The starting design is a 63-residue minibinder, two helices joined by a loop, set against a bacterial DUF4065 domain-containing protein.

Target: MKKEFDKKIFKEMILYVAERCADKPNFGSTHLNKILHYTDFFWYGHTGESLSGETYLCAKHGQVPKHFEEVRDELVREGFLAMVEKRCVDYVQKRPTVLKKIELTALSQEQREFIDTIIVWLVDHTAGYVSDQVAHEDLAWKYLNPGDEIPYETVFFRRKKNLSAGEIEAAQAFIEAYEEKLKERPLAAV

Starting binder: MSKKEFKKMAYKMYDAILKIIKKAKKNGYKLTDEDLEELKSYFKYGLINFAIFMLKKEKKKKK

Computed backbone of the complex, before any changes:
């Protein structure tokens, strides 16, 4: 059951992230796209629904929001956002910059706090690190072409390399109890 | 943790794997036995990650 795309929420996500990251030296378009992607996917993992209802597509440099360019261009035309070039050591960064504050009416406090956790995770890393983390561990990169839709359920397919043996054992015991029920009604072979 | 909730998500994860397989075939990708084993591994990861999420959610509710 797919949540319908909510352009107002998605616009507020872009503006909130860009404002919260205004003083972060590494922040650029790559970070914005990944923060939007992980927010929607991890919100789905947490709640069963995405935050914005956006569709994410496979691209050469990771996942991109289907409506990003359209919505970004609208925000620029409306005077809320600029894409400012900033020269860095090894590249030119396109930095989403908030020009005019708005009152956020579609994002709840809980949702903003959730976005903050994603920002804290990613914003101080380089654009290359953020891109490569997705490319190496995402099933979609191997089997999907640019332009193909990425199912939200793939949020669960990411391997967490820092899981403790105790967490794995507890999860496997839970799964074994469920797998007994699966044998009564087996899923089709993959 | 509700077995019904886990089963519902397990089906959604399985369906996502089928969608990926369908797209790969449409794109001309010939799935090997190695690819199928990898996809089964990703499905197992999905079950493990969701189970861990559900176990952590239950601990929060008890506090």
């Amino acid at each position: 059951m797919k949540k319908e795309f909510d352009k107002k929420i998605f616009k507020e996500m872009i503006l909130y992230v860009a404002e919260r990251c205004a003083d972060k030296p590494n922040f650029g378009s790559t970070h914005l796209n990944k923060i939007l992607h992980y927010t929607d996917f991890f919100w789905y993992g947490h709640t069963g629904e995405s935050l914005s209802g956006e569709t994410y597509l496979c691209a050469k440099h990771g996942q991109v929001p289907k409506h990003f360019e359209e919505v970004r261009d609208e925000l620029v035309r409306e005077g809320f956002l600029a894409m400012v070039e900033k020269r860095c050591v090894d590249y030119v960064q396109k930095r989403p910059t908030v020009l005019k504050k708005i009152e956020l009416t579609a994002l709840s406090q809980e949702q903003r706090e959730f976005i903050d956790t994603i920002i804290v995770w990613l914003v101080d890393h380089t654009a290359g690190y953020v891109s490569d983390q997705v490319a190496h561990e995402d099933l979609a990169w191997k089997y999907l072409n640019p332009g193909d839709e990425i199912p939200y359920e793939t949020v669960f397919f990411r391997r967490k390399k820092n899981l403790s043996a105790g967490e794995i054992e507890a999860a496997q015991a839970f799964i074994e109890a469920y797998e007994e029920k699966l044998k009564e009604r087996p899923l089709a072979a993959v | 943790m509700s077995k019904k909730e886990f089963k519902k998500m397990a089906y959604k994860m399985y369906d996502a794997i089928l969608k990926i397989i369908k797209k790969a075939k449409k794109n001309g990708y010939k799935l090997t036995d190695e690819d199928l084993e990898e996809l089964k591994s990703y499905f197992k990861y999905g079950l493990i990650n969701f189970a861990i999420f559900m176990l952590k959610k239950e601990k929060k509710k008890k506090k």

Both helices lie against the target's Phe156 and Phe157. The loop end of the binder gathers around target Tyr143, while the two chain ends meet the target helix bearing Ala171, Phe174 and Tyr178. All structures and binding changes here are computed, not measured. Each round makes substitutions in the parent, the best binder so far.

## Round 1: Asn27 to Gln

Asn27, in the first helix, touches target Asn145 and hydrogen-bonds to target Asp148. Suppose it becomes Gln: gain, loss or no real change in predicted binding?

Prediction: A large loss. Gln still touches Asn145, but the hydrogen bond disappears and the binder shifts. The extra methylene probably puts the amide out of register.

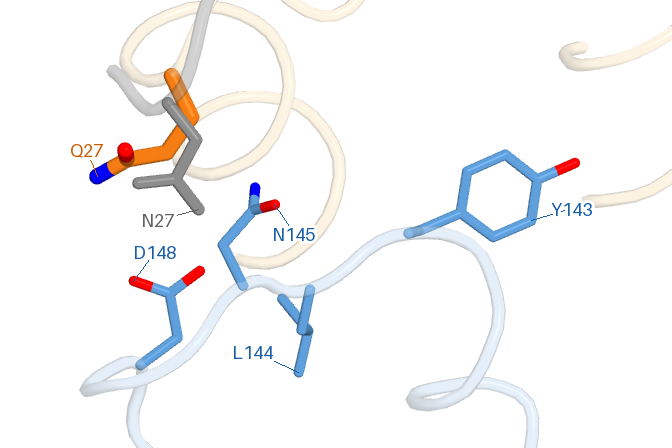
Asn27 to Gln near target Asn145 and Asp148, with the old side chain gray, the new one orange and target residues blue. Dashes in these pictures mark polar contacts in a single prediction; the text follows the consensus of the predictions, so the two can differ.

## Round 2: Asp35 to Leu

Asp35, in the second helix, forms a salt bridge with target Lys142 and both touches and hydrogen-bonds to target Tyr143. Where should the Leu variant rank against the parent?

Prediction: Far below it. Leu keeps the packing but can make neither polar interaction, suggesting that this site needs more than a side chain of similar shape.

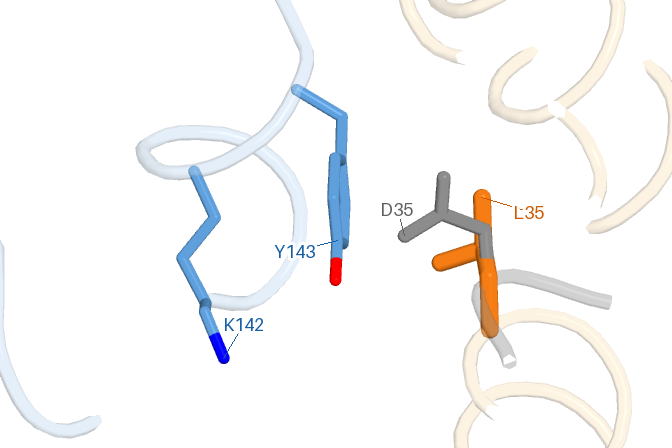
Asp35 to Leu beside target Lys142 and Tyr143.

## Round 3: Met13 to Leu, Tyr29 to Ile

Met13, in the first helix, rests on target Phe156 and Phe157, and Tyr29, in the loop, on target Tyr143. True or false: these substitutions strengthen predicted binding.

Prediction: False; binding weakens. Both new residues keep those partners, and Leu also reaches target Glu153, so the contacts offer little explanation. Branched side chains may fit these aromatic surfaces less well, but neither substitution can be singled out.

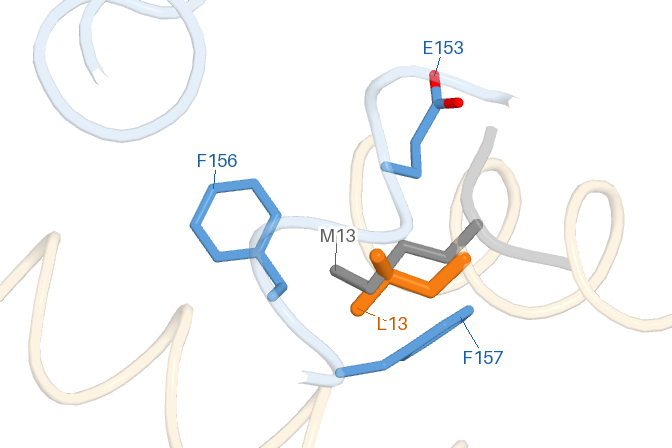
Met13 to Leu with target Glu153, Phe156 and Phe157.

## Round 4: Phe53 to His

Phe53, late in the second helix, lies against target His46. Is His expected to make a better binder?

Prediction: Yes. His keeps the contact and adds a hydrogen bond to the backbone of His46, which a phenyl ring cannot do. That may explain the gain, although binder Tyr11 and Tyr14 also pick up hydrogen bonds. His53 is carried forward.

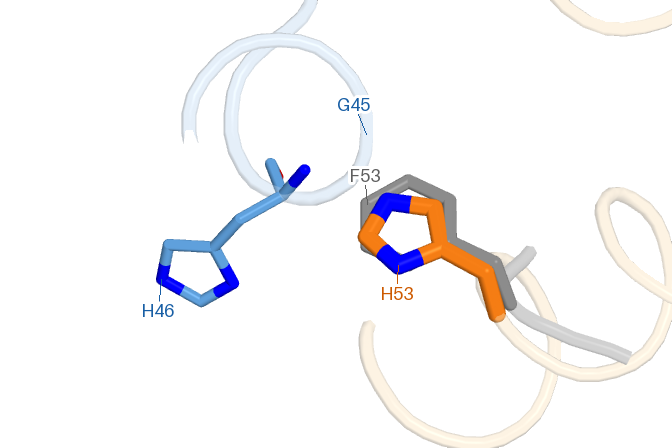
Phe53 to His beside target Gly45 and His46.

## Round 5: Lys19 to Tyr

Lys19, in the first helix, has no consistent contact with the target. True or false: Tyr here weakens predicted binding.

Prediction: False; binding becomes stronger. Tyr lies against target Glu149 and Pro151 and hydrogen-bonds to the Glu149 backbone. Aromatic rings pack well on proline, and this new foothold apparently outweighs the loss of the hydrogen bonds that binder Tyr11 and Tyr14 had just gained. Tyr19 joins the parent.

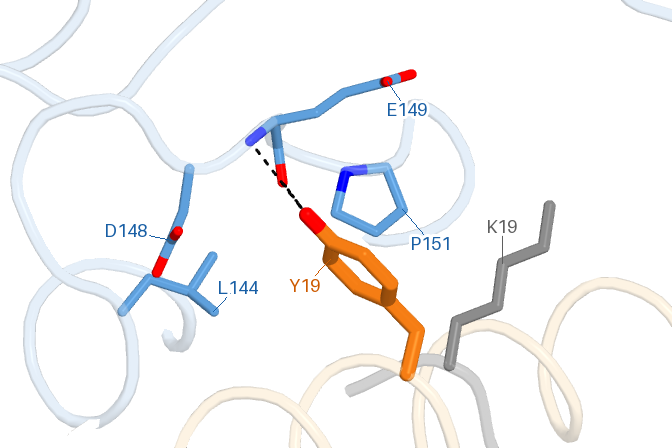
Lys19 to Tyr near target Asp148, Glu149 and Pro151.

## Round 6: Leu31 to Phe

Leu31, in the loop, touches target Tyr143. What effect does Phe have on modelled affinity?

Prediction: None discernible. Phe meets the same tyrosine, so either hydrophobic side chain seems adequate. Binder Asn27 also loses its hydrogen bond here, which suggests that this bond alone does not account for round 1.

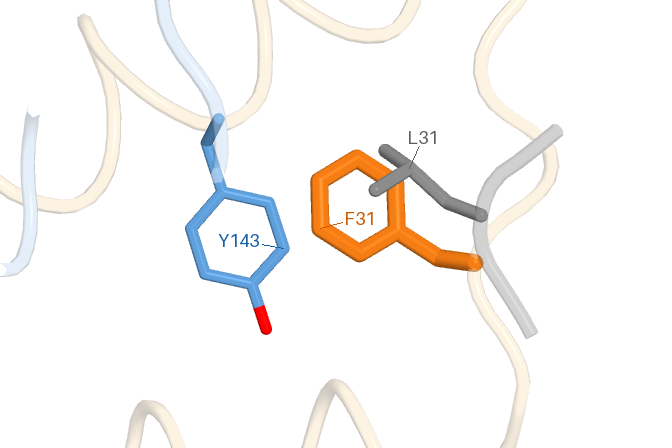
Leu31 to Phe against target Tyr143.

## Round 7: Ala16 to Gly

Ala16, midway along the first helix, sits against target Pro151 and Phe157. Suppose it becomes Gly: does predicted binding rise, fall or hold?

Prediction: It falls. Gly only grazes Pro151 and target Glu153. Removing the methyl group probably leaves a gap, and glycine also tends to destabilize helices.

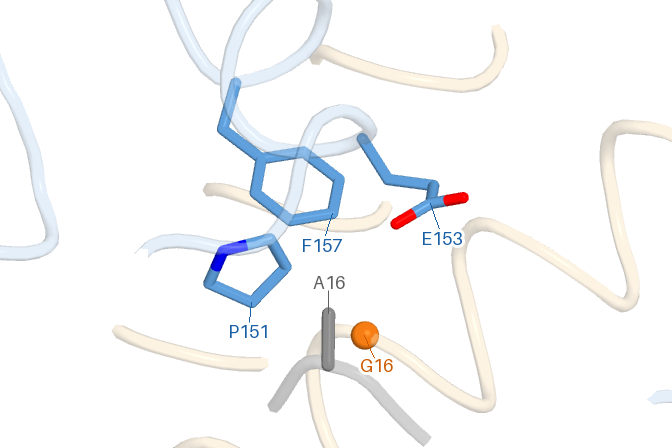
Ala16 to Gly with target Pro151, Glu153 and Phe157.

## Round 8: Tyr45 to Phe

Tyr45, in the second helix, leans on Arg159 in a target loop. How should the Phe variant rank against the parent?

Prediction: Level with it. Phe makes only faint contact with target Phe156, Phe157 and Arg159, so the hydroxyl and the firmer contact of Tyr apparently contribute little.

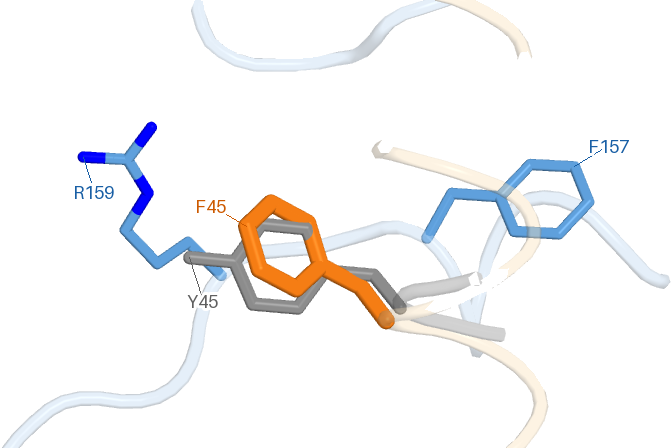
Tyr45 to Phe near target Phe157 and Arg159.

## Round 9: Glu58 to Asp

Glu58, near the end of the second helix, has no regular partner on the target. True or false: Asp strengthens predicted binding.

Prediction: False; binding is essentially unchanged. Asp finds no partner either, and the charge stays the same.

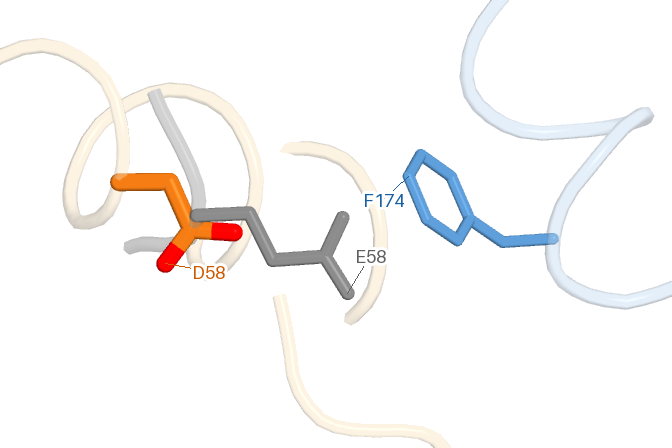
Glu58 to Asp, shown with target Phe174.

## Round 10: Lys3 to Met, Ala16 to Leu

Lys3, early in the first helix, touches target Tyr178 and shares a backbone hydrogen bond with it. Ala16 rests on target Pro151 and Phe157. Is this pair of substitutions expected to improve the binder?

Prediction: No, it is much worse. Met touches target Phe174 and Tyr178 without the hydrogen bond, and Leu keeps Ala's partners. Meanwhile, binder Met9 comes away from target Tyr44 and Phe156. Leu may be wedging the helix out of a tight site, though the two substitutions cannot be separated.

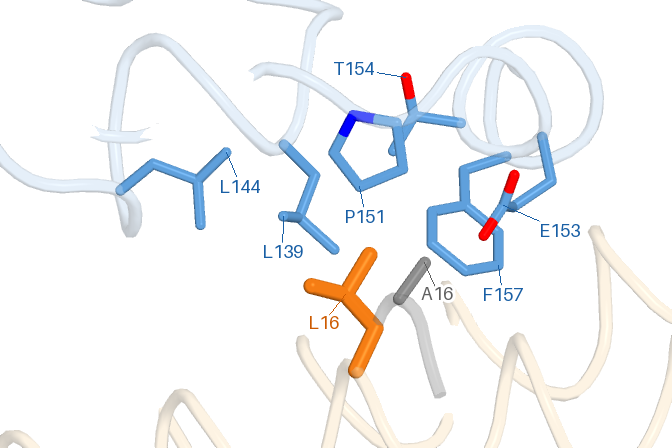
Ala16 to Leu among target residues including Pro151, Thr154 and Phe157.

## Round 11: Glu58 to Asn

Glu58 still makes no lasting contact with the target. True or false: neutral Asn weakens predicted binding.

Prediction: False; binding barely shifts. Asn also stays out of contact. Together with round 9, this suggests that neither length nor negative charge matters much here.

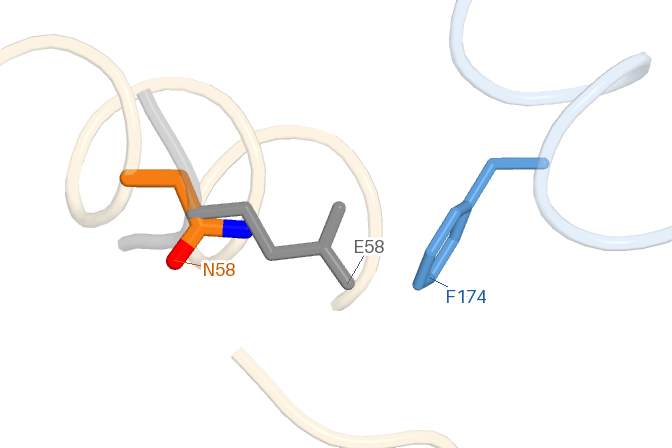
Glu58 to Asn, shown with target Phe174.

## Round 12: Glu38 to Asp, Ile52 to Lys

In the second helix, Glu38 forms a salt bridge with target Lys142 and hydrogen-bonds to target Tyr143, while Ile52 contacts target Leu163 and Ala171. How do these substitutions affect modelled affinity?

Prediction: There is no clear effect. Asp keeps Glu's interactions and adds a salt bridge to target Arg159. Lys pairs with target Glu167 but approaches the like-charged target Lys160, and binder Asp35 loses its salt bridge. The gains and losses may cancel.

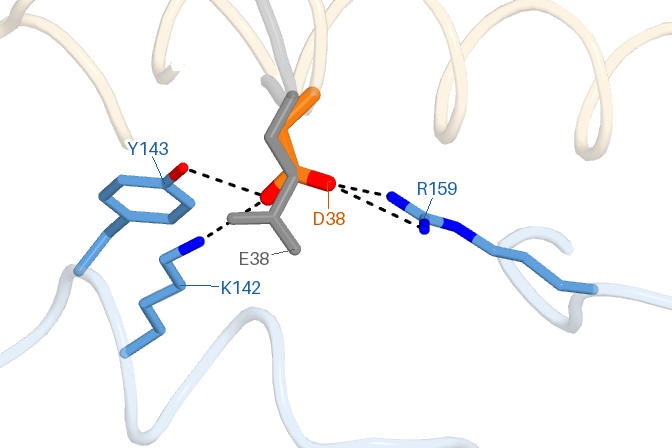
Glu38 to Asp with target Lys142, Tyr143 and Arg159.

## Round 13: Lys3 to Glu

Lys3 has its packing and backbone hydrogen bond with target Tyr178. Suppose Glu reverses its charge: gain, loss or no real change in predicted binding?

Prediction: No real change. Glu drops out of steady contact, so these interactions look dispensable. That points toward Leu16 as the trouble in round 10, without proving it.

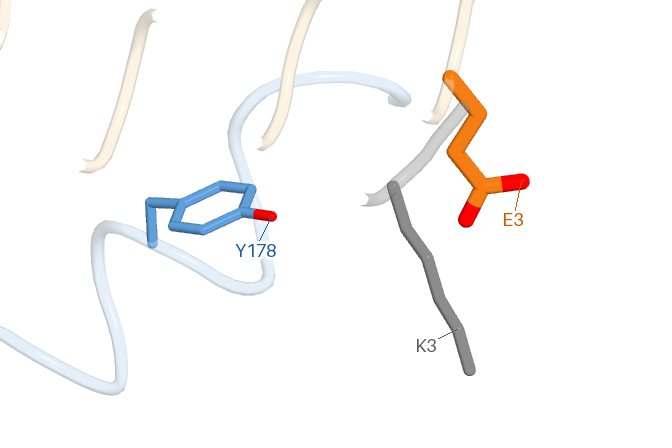
Lys3 to Glu near target Tyr178.

## Round 14: Tyr11 to Asp, Tyr45 to Trp

Tyr11, in the first helix, has no stable target contact in this parent, and Tyr45 leans on target Arg159. Where should the double variant rank?

Prediction: Above the parent. Asp hydrogen-bonds to target Tyr178, and Trp spreads across target Arg158, Arg159, Lys160 and Leu163. A broad indole suits the long side chains of this basic loop, but either substitution could supply the gain, and binder Tyr14 adds contacts too. Asp11 and Trp45 are both kept.

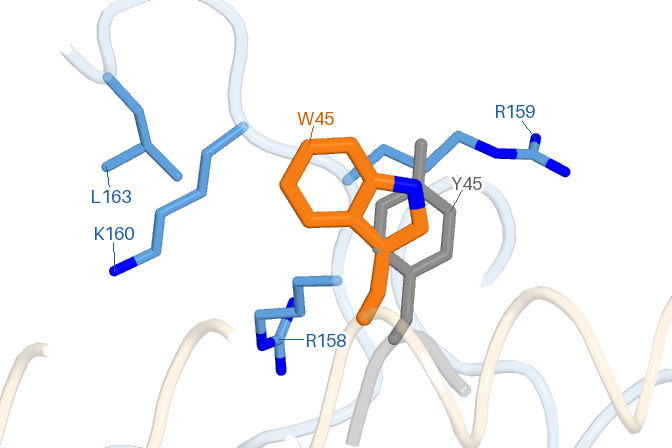
Tyr45 to Trp against target Arg158, Arg159, Lys160 and Leu163.

## Round 15: Tyr14 to Leu

Tyr14, in the first helix, now touches target Leu182, Arg185 and Leu187 and hydrogen-bonds to the Arg185 backbone. True or false: Leu strengthens predicted binding.

Prediction: False; binding stays about the same. Leu retains Leu182 and Arg185 but gives up the hydrogen bond. Binder Leu18 takes up contact with Leu187, perhaps compensating.

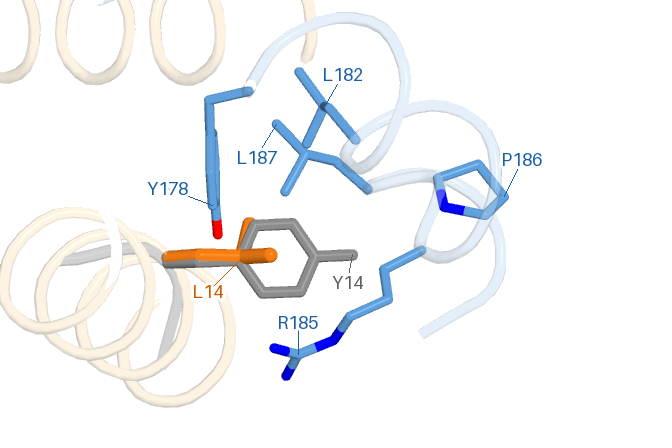
Tyr14 to Leu near target Leu182, Arg185 and Leu187.

## Round 16: Ile21 to Val

Ile21, in the first helix, just brushes Leu187 and Val190 in the target's tail. Is Val expected to make a better binder?

Prediction: No, it is no different. Val settles against Val190, as does binder Lys22, but contact with the very end of the target seems to count for little.

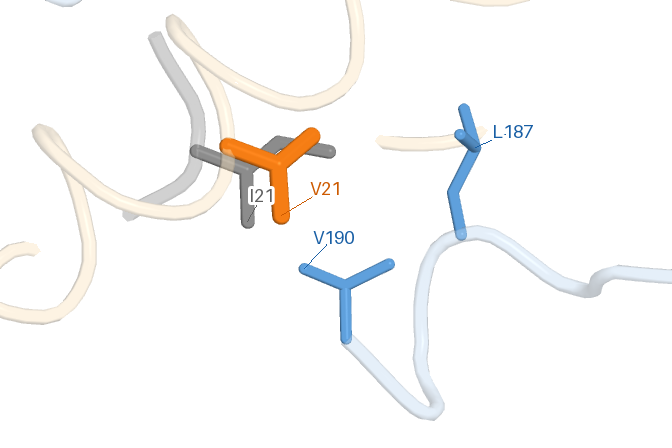
Ile21 to Val with target Leu187 and Val190.

## Round 17: Tyr14 to Lys, Ile52 to Leu

Tyr14 contacts target Leu182, Arg185 and Leu187, with a hydrogen bond to the Arg185 backbone, and Ile52 touches target Leu163. True or false: these substitutions weaken predicted binding.

Prediction: False; binding hardly moves. Lys reproduces Tyr's contacts, hydrogen bond included, despite bringing a positive charge near Arg185. Leu keeps Leu163 and adds target Glu167 and Ala171. Both positions appear tolerant, although opposing effects could be hidden.

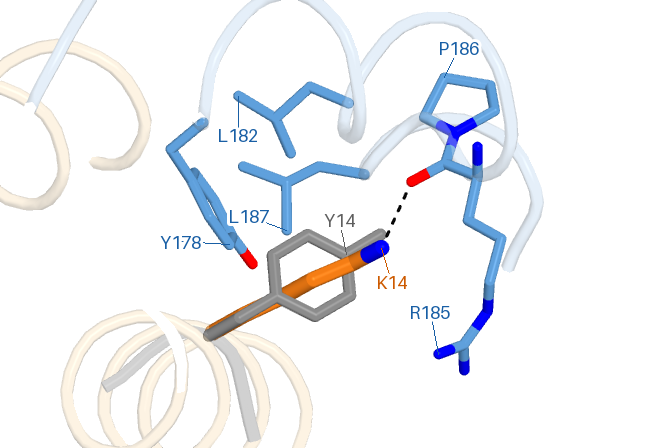
Tyr14 to Lys near target Leu182, Arg185 and Leu187.

## Round 18: Leu39 to Ile

Leu39, in the second helix, lies against target Leu139 and Tyr143. What does Ile do to modelled affinity?

Prediction: Nothing discernible. Ile keeps Tyr143 but loses Leu139, a contact that is apparently not essential.

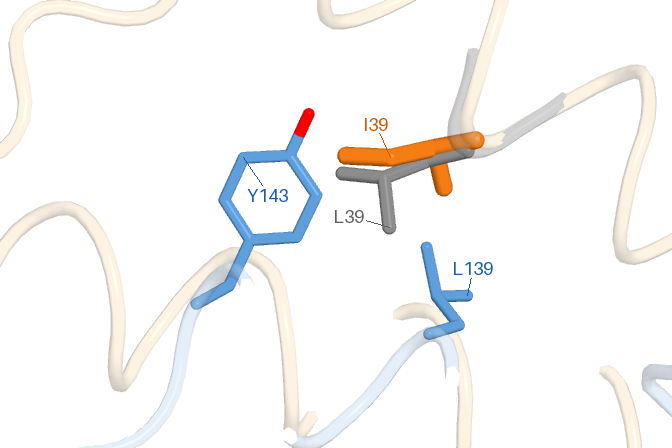
Leu39 to Ile beside target Leu139 and Tyr143.

## What the target wants

The best design comes from round 14. It carries Asp11, Tyr19, Trp45 and His53, and is predicted to bind far better than the starting design, with a confidently modelled interface.

Final binder: MSKKEFKKMADKMYDAILYIIKKAKKNGYKLTDEDLEELKSYFKWGLINFAIHMLKKEKKKKK

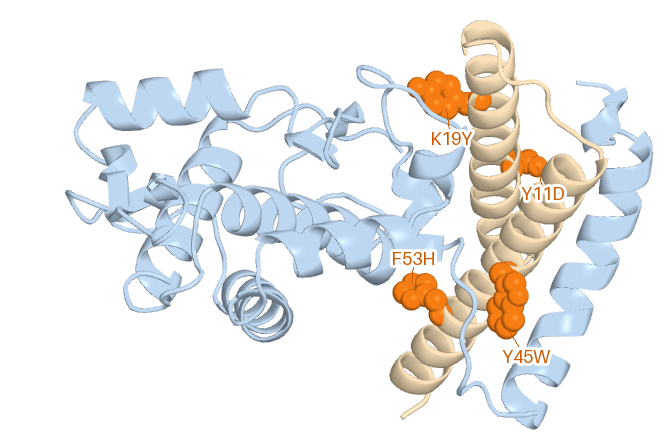
The final complex, with the target pale blue, the binder pale orange and side chains that differ from the start as orange spheres.

The predictions favor a hydrophobic center, with binder Met9, Met13, Ile17, Tyr42 and Phe50 covering target Phe156 and Phe157. Of these, only Met13 is varied, and replacing it together with Tyr29 fares worse. Nearby, position 16 appears to need the small methyl of Ala: Gly is worse, and Leu is suspect.

Around that center, the predictions favor precisely placed polar groups: Asp35 facing target Lys142 and Tyr143, and the short amide of Asn27 by target Asp148. Making the first hydrophobic or lengthening the second is predicted to cost heavily.

They also favor rings that can both pack and hydrogen-bond, with Tyr19 at target Glu149 and Pro151, and His53 at target His46, though the His53 hydrogen bond does not persist in the final model. Trp45 on the target's basic loop and Asp11 at target Tyr178 are supported only as a pair. Binder positions 14, 21, 31, 39 and 58 accept the alternatives tried without predicted benefit, so an added contact is not in itself a sign of a better design.